A tryptophan on a β-strand marks the site studied on 8-oxo-dGTP diphosphatase from Calditrichota, a largely hydrophobic sheet surface bordered by loops and helices. The starting design was a 70-residue minibinder with three helices. All structures and effects on binding were computed rather than measured.

Target: MIPVTAALIVNDQGEVLIARRKSHLRNGGKWEFPGGKLRPGEAPEACLCRELEEEMGITIEVYAPFWAVNHAYPTQNILLLGYFCRITGENWRLTDHDEIRWVSRFRLLDYDLSDADVEIARRLRQLPALPSMKSTPS

Starting binder: PPPRLTAREVKRRKRRLIRKAVRYLRIIGQSDDDDDKEAAIAGFNAAWDAFWDLGVDSAEVLEEIIKAVQ

The two are predicted to dock like this:
Amino acid sequence: MIPVTAALIVNDQGEVLIARRKSHLRNGGKWEFPGGKLRPGEAPEACLCRELEEEMGITIEVYAPFWAVNHAYPTQNILLLGYFCRITGENWRLTDHDEIRWVSRFRLLDYDLSDADVEIARRLRQLPALPSMKSTPS
Amino acid sequence: PPPRLTAREVKRRKRRLIRKAVRYLRIIGQSDDDDDKEAAIAGFNAAWDAFWDLGVDSAEVLEEIIKAVQ
Repeated sequence: MIPVTAALIVNDQGEVLIARRKSHLRNGGKWEFPGGKLRPGEAPEACLCRELEEEMGITIEVYAPFWAVNHAYPTQNILLLGYFCRITGENWRLTDHDEIRWVSRFRLLDYDLSDADVEIARRLRQLPALPSMKSTPS
Repeated sequence: PPPRLTAREVKRRKRRLIRKAVRYLRIIGQSDDDDDKEAAIAGFNAAWDAFWDLGVDSAEVLEEIIKAVQ
């Protein structure tokens, strides 16, 4: 069983960040919530911070768990751990993605998401509201 | 306001939640009954939320769960 993280990054308008994988990579052209596999002994929150800095050049704060998806693929069993995050620092440098987009939770399912991310998106759509986080003054 | 838990109470609740989480993941991976799987998914997520509320070391908890489920 492989633990994997997904960042549900929420902006001040209540939109969620998705990113499209570069066309030549695995799952190229699909949209996803950014994240990655945990290293041995790594906390999911630390994994998210590390992966988002490495892949996108952003600093985040993880402020709430949301939903875990257990998904059995033919070659591996993954445990996808979704967490609500906010951006606390921006130096955008995309390495594995060619576009980011801020999307209302009601429009996420209009995008070609990976199977595990579809389940998270369905759960987000069903929420009466996204969890609040203190806003940083603009 | 909820009372603060002692370290002993946190440890006891953490152990109980780990056992529940392991049981739920085994049901998800092994059961042929969709209703049992849906209940186990909900149960696992309730346990995962409770770990967060307890403020326990999430790396330690996750490692124990994965080791136990294999």

Binder helix 2 lay across the sheet around that tryptophan, target W67, with helices 1 and 3 contributing at the edges. Each variant was compared with the parent sequence, the best design up to that point. Substitutions always refer to the binder.

A59S/I66Y altered helix 3, where A59 had rested against target A43 and I66 against target P3. The model suggested that the pair left affinity far lower than before. The binder could not be placed with confidence, so the new contacts were unknown. Added polarity or bulk may have disturbed these nonpolar contacts.

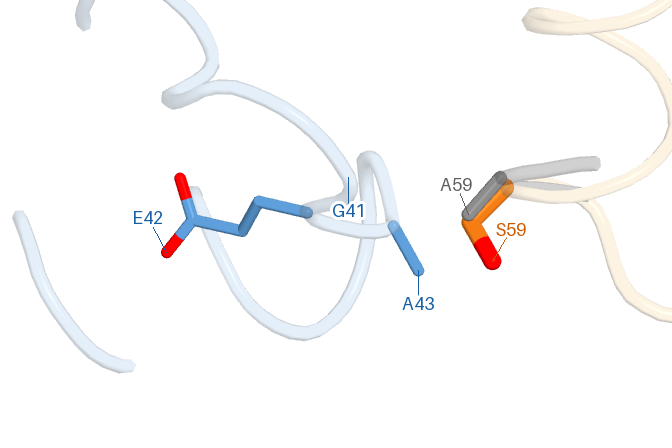
A59S near target G41, E42 and A43, with the old side chain gray, the new one orange and target residues blue. The close-ups each come from a single predicted structure, whose polar contacts are dashed; a bond that most other predictions lack is treated as absent in the text.

N45D/W48F changed the middle of helix 2. N45 had touched target W67 and A68 and hydrogen-bonded to the A68 backbone, while W48 had met target L81 and hydrogen-bonded to Y83. The predicted binding verdict was a plain worsening. In a different pose, D45 had no stable contact and F48 lay against target W67 and A68. Both substitutions removed a side-chain hydrogen-bond donor, and either could have been responsible.

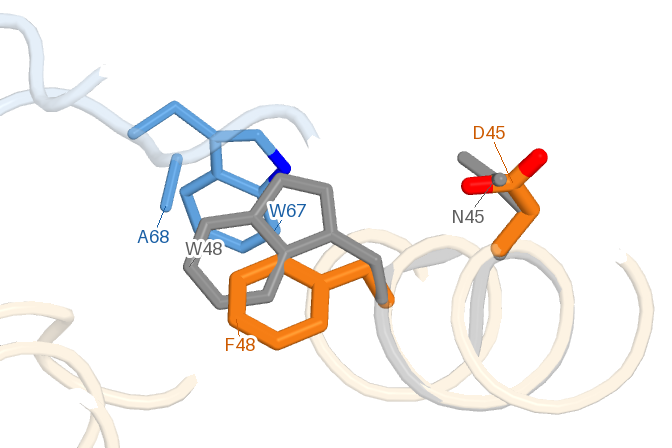
N45D/W48F near target W67 and A68, with the old binder overlaid on the new pose.

G29Q added a side chain in helix 1, where glycine had made no lasting target contact. Binding was expected to increase, and the variant became the parent sequence. Q29 hydrogen-bonded to target N70, its length and amide probably suiting that polar edge of the site.

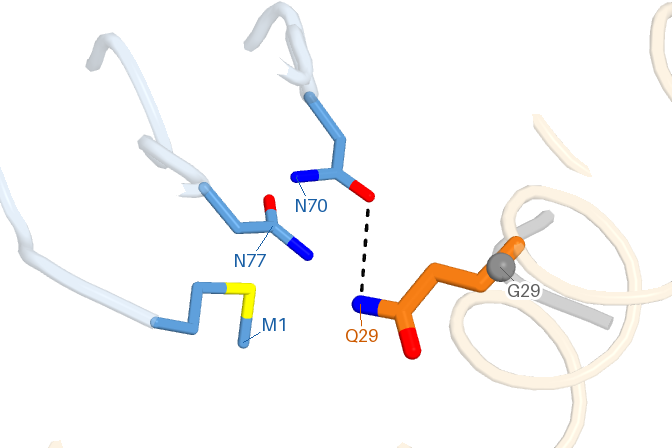
G29Q near target M1, N70 and N77.

W48A/L62F replaced W48, which had engaged target L81 and Y83, and L62 of helix 3, which had contacted target P3 and L81. The pair was annotated as strongly affinity-reducing in the model. The binder adopted another pose, with A48 against target W67 and F62 against Y63, A64 and P131. Removing one ring and adding another probably spoiled the fit around target L81.

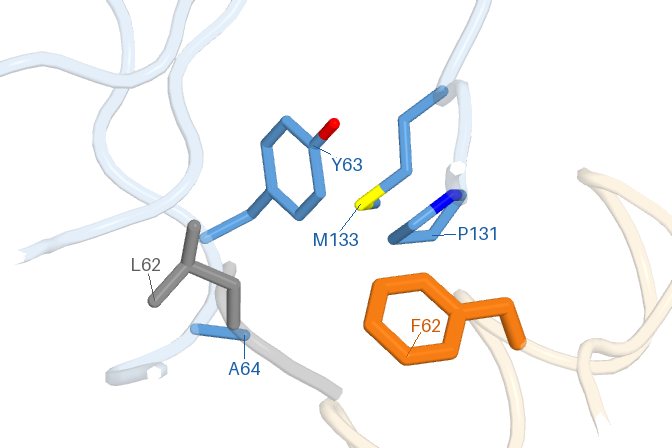
L62F near target Y63, A64, P131 and M133, with the old binder overlaid on the new pose.

A42S changed a helix 2 alanine that had no regular partner on the target. The model suggested that affinity stayed about where it was, and the parent sequence was retained. Serine likewise made no stable contact, presumably being too short.

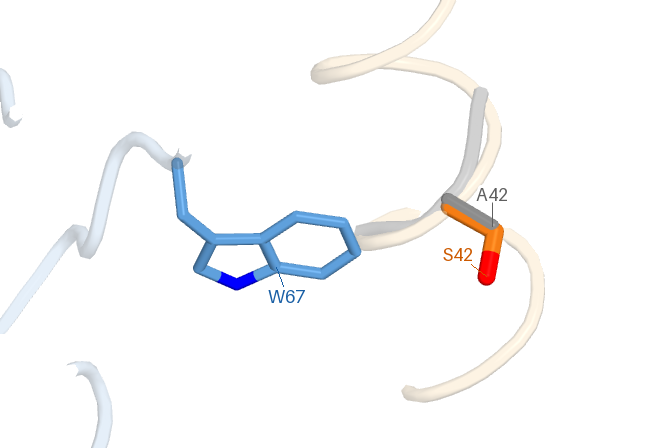
A42S near target W67.

Q29L replaced the glutamine bonded to target N70. The predicted verdict was weaker binding. The pose shifted and L29 settled against target M1, a nonpolar contact that apparently did not make up for the amide.

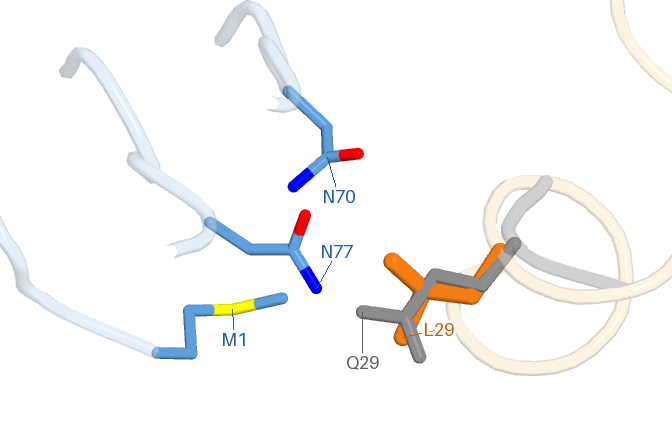
Q29L near target M1, N70 and N77.

F44V shrank a helix 2 residue that had sat against target A68 and L79. Binding was expected to fall sharply relative to the parent sequence. V44 kept no consistent target contact, suggesting that this hydrophobic patch needed the reach of the ring.

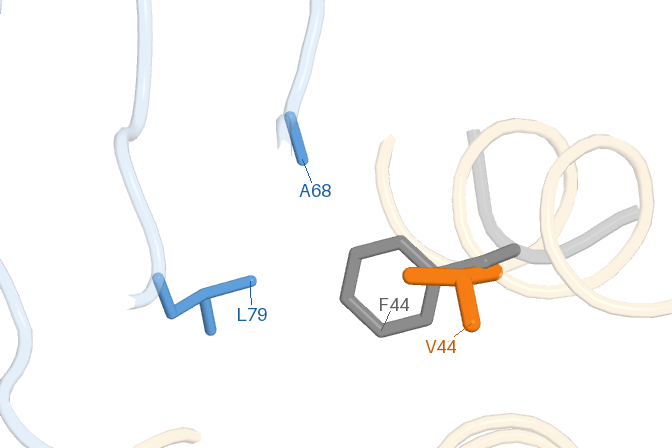
F44V near target A68 and L79.

E38F/L62F replaced E38 of helix 2, which had formed a salt bridge with target R123, and L62, the neighbor of target P3 and L81. The computed annotation was strongly affinity-reducing. F38 only grazed R123, and F62 kept L81 but exchanged P3 for P44. Binder Q29 traded its hydrogen bond to target N70 for contact with M1, while binder W48 gained target P65. The lost charge pair and the extra bulk at 62 were both plausible causes.

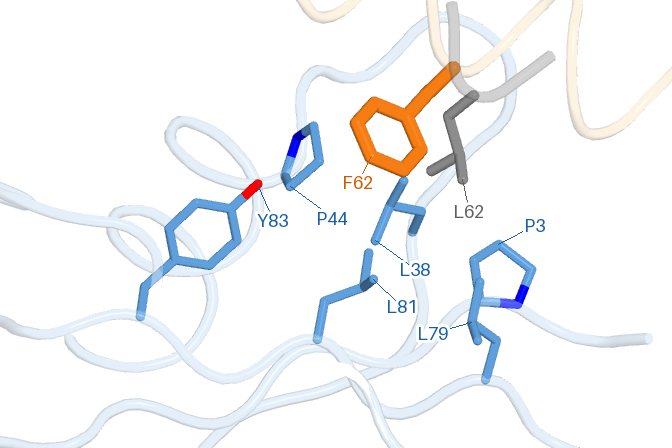
L62F near target P3, L38, P44, L79, L81 and Y83.

I41F/A42S changed adjacent helix 2 residues, of which only I41 had leaned on target W67. The model suggested lower affinity than before. F41 moved to target V69 and N70, and S42 just brushed W67. Since A42S alone had been neutral, the likelier cause was I41F, whose ring did not take over the isoleucine's place on W67.

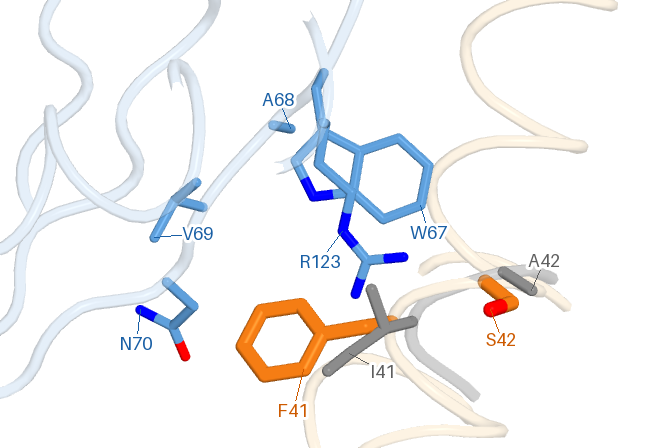
I41F/A42S near target W67, A68, V69, N70 and R123.

I28V shortened a helix 1 residue that had lightly touched target N70 in the parent sequence. The predicted binding verdict was roughly steady, and the substitution was not kept. V28 sat more firmly against N70. Binder Q29 lost its hydrogen bond and met target M1, and binder I41 lost target W67. The contacts did not explain why these losses cost so little.

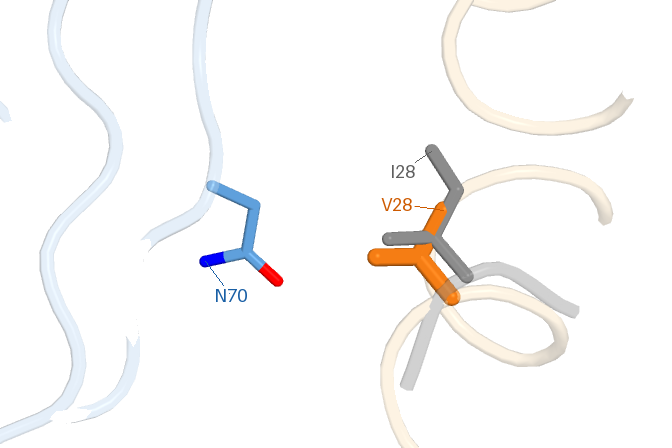
I28V near target N70.

A42I put a larger, branched side chain in place of the alanine that had lacked a target partner. Binding was expected to increase, and this variant became the parent sequence. I42 made light contact with target W67. Extra nonpolar surface beside the indole may have helped, though so faint a contact was only a partial explanation.

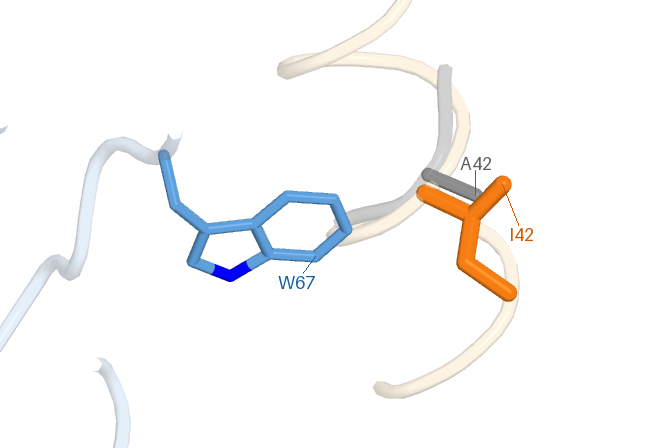
A42I near target W67.

Q29E/S58D introduced acids where Q29 had hydrogen-bonded to target N70 and S58, in helix 3, to target E45. The pair was annotated as affinity-reducing in the prediction. E29 bonded to both N70 and N77, and binder I28 closed on N70. D58 touched target P44 but placed its negative charge near E45. Repulsion replacing a hydrogen bond was the likelier cause, although neither substitution was tested alone.

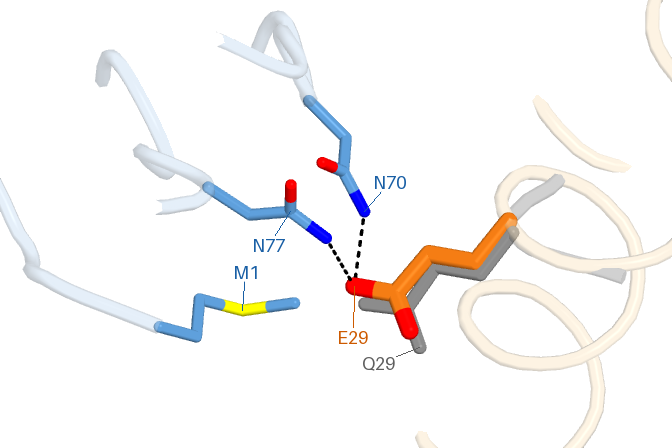
Q29E near target M1, N70 and N77.

N45K replaced the asparagine that had touched target W67 and bonded to the A68 backbone. The model suggested far lower affinity than before. K45 retained W67 but lost the backbone bond. Binder Q29 also left target N70 for M1, and new contacts from binder I28 to target N70 and binder E63 to the target G41 backbone did not compensate. A short, neutral amide probably fitted the strand in a way that neither lysine nor the earlier aspartate could.

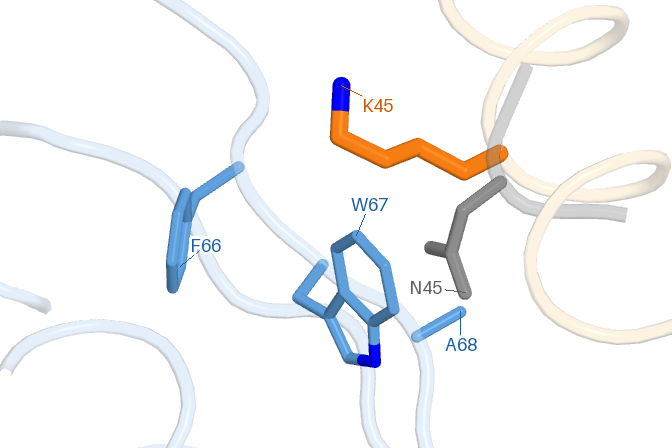
N45K near target F66, W67 and A68.

E38Y exchanged the salt-bridge partner of target R123 for tyrosine. The computed verdict was worsened binding. Y38 scarcely reached R123, much like the earlier phenylalanine, implying that the arginine was better served by a negative charge than by a ring.

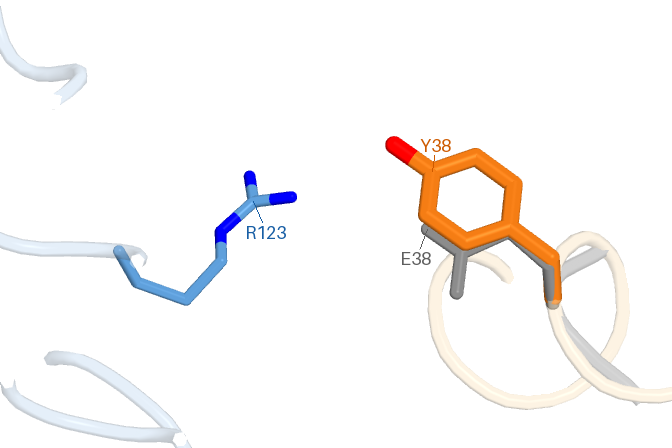
E38Y near target R123.

Q29V put a short, branched residue in place of the glutamine bonded to target N70. Binding was expected to decrease relative to the parent sequence. V29 only skimmed target M1, N70 and N77, although binder I28 moved snugly against N70. Like leucine, valine could not hydrogen-bond through its side chain, which probably accounted for the loss.

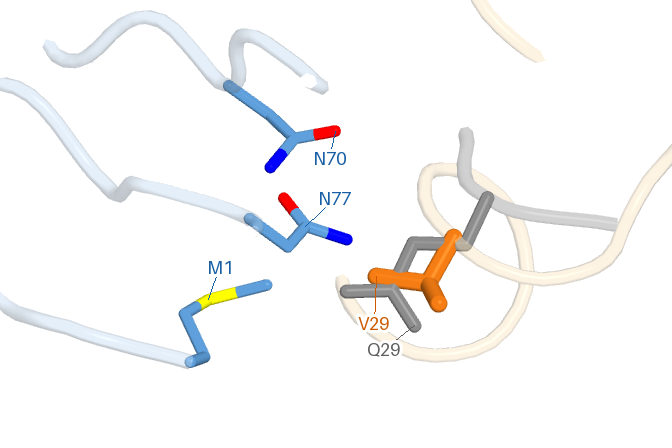
Q29V near target M1, N70 and N77.

D49V/E63G removed two acids: D49 in helix 2 had grazed target P65 and F66, and E63 in helix 3 had lacked a stable contact. The computed annotation was affinity-enhancing, and both substitutions were carried forward. V49 nestled against P65, binder W48 added nonpolar contact with target Y83, and G63 stayed clear of the target. Valine plausibly suited the proline ring better than a carboxylate did, but the two effects were not separated.

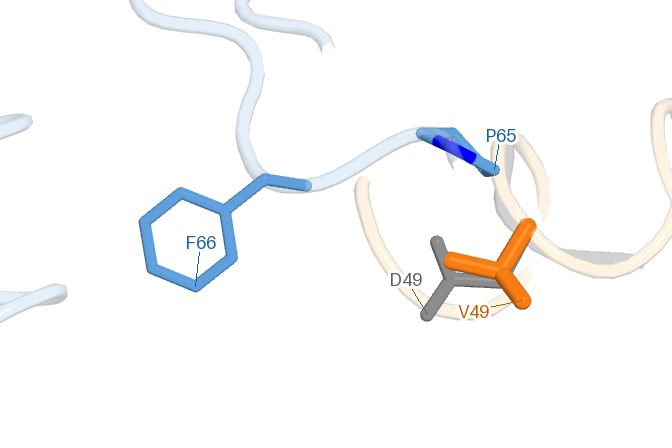
D49V near target P65 and F66.

The best design overall carried G29Q/A42I/D49V/E63G. It was predicted to bind far better than the starting design, with a confidently modelled interface.

Final binder: PPPRLTAREVKRRKRRLIRKAVRYLRIIQQSDDDDDKEAAIIGFNAAWVAFWDLGVDSAEVLGEIIKAVQ

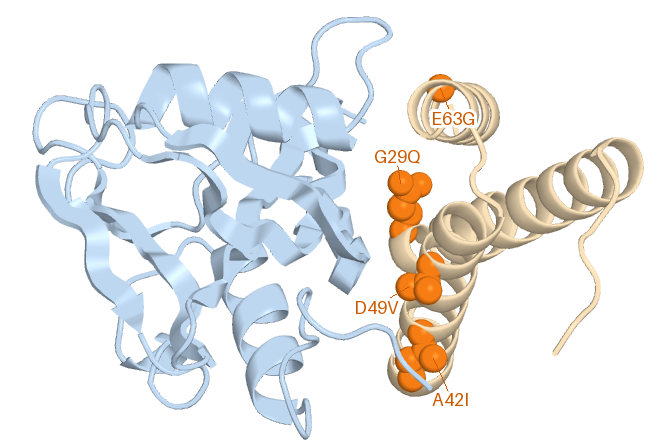
The final complex, with the target pale blue, the binder pale orange and side chains that differ from the start shown as orange spheres.

The predictions favored a hydrophobic helix 2 face on the target's sheet: F44 on target A68 and L79, W48 on target L81 and Y83, and aliphatic residues at 41, 42 and 49 near target W67 and P65. Binder W52 covered target E45, V62 through P65, and Y83, but was never varied. In helix 3, small A59 and aliphatic L62 and I66 met target A43, L81 and P3, though these were varied only in pairs.

The favored polar contacts were a short amide at binder 45 for the target A68 backbone, glutamine at 29 for target N70, an acid at 38 for target R123, and neutral serine at 58 for target E45. The predictions argued against shrinking F44, putting lysine at 45, or replacing the polar residues at 29 and 38 with aliphatic and aromatic ones, respectively. Less certainly, because the evidence came from paired substitutions, they also disfavored losing W48, placing rings at 41, 62 or 66, and putting an acid beside target E45.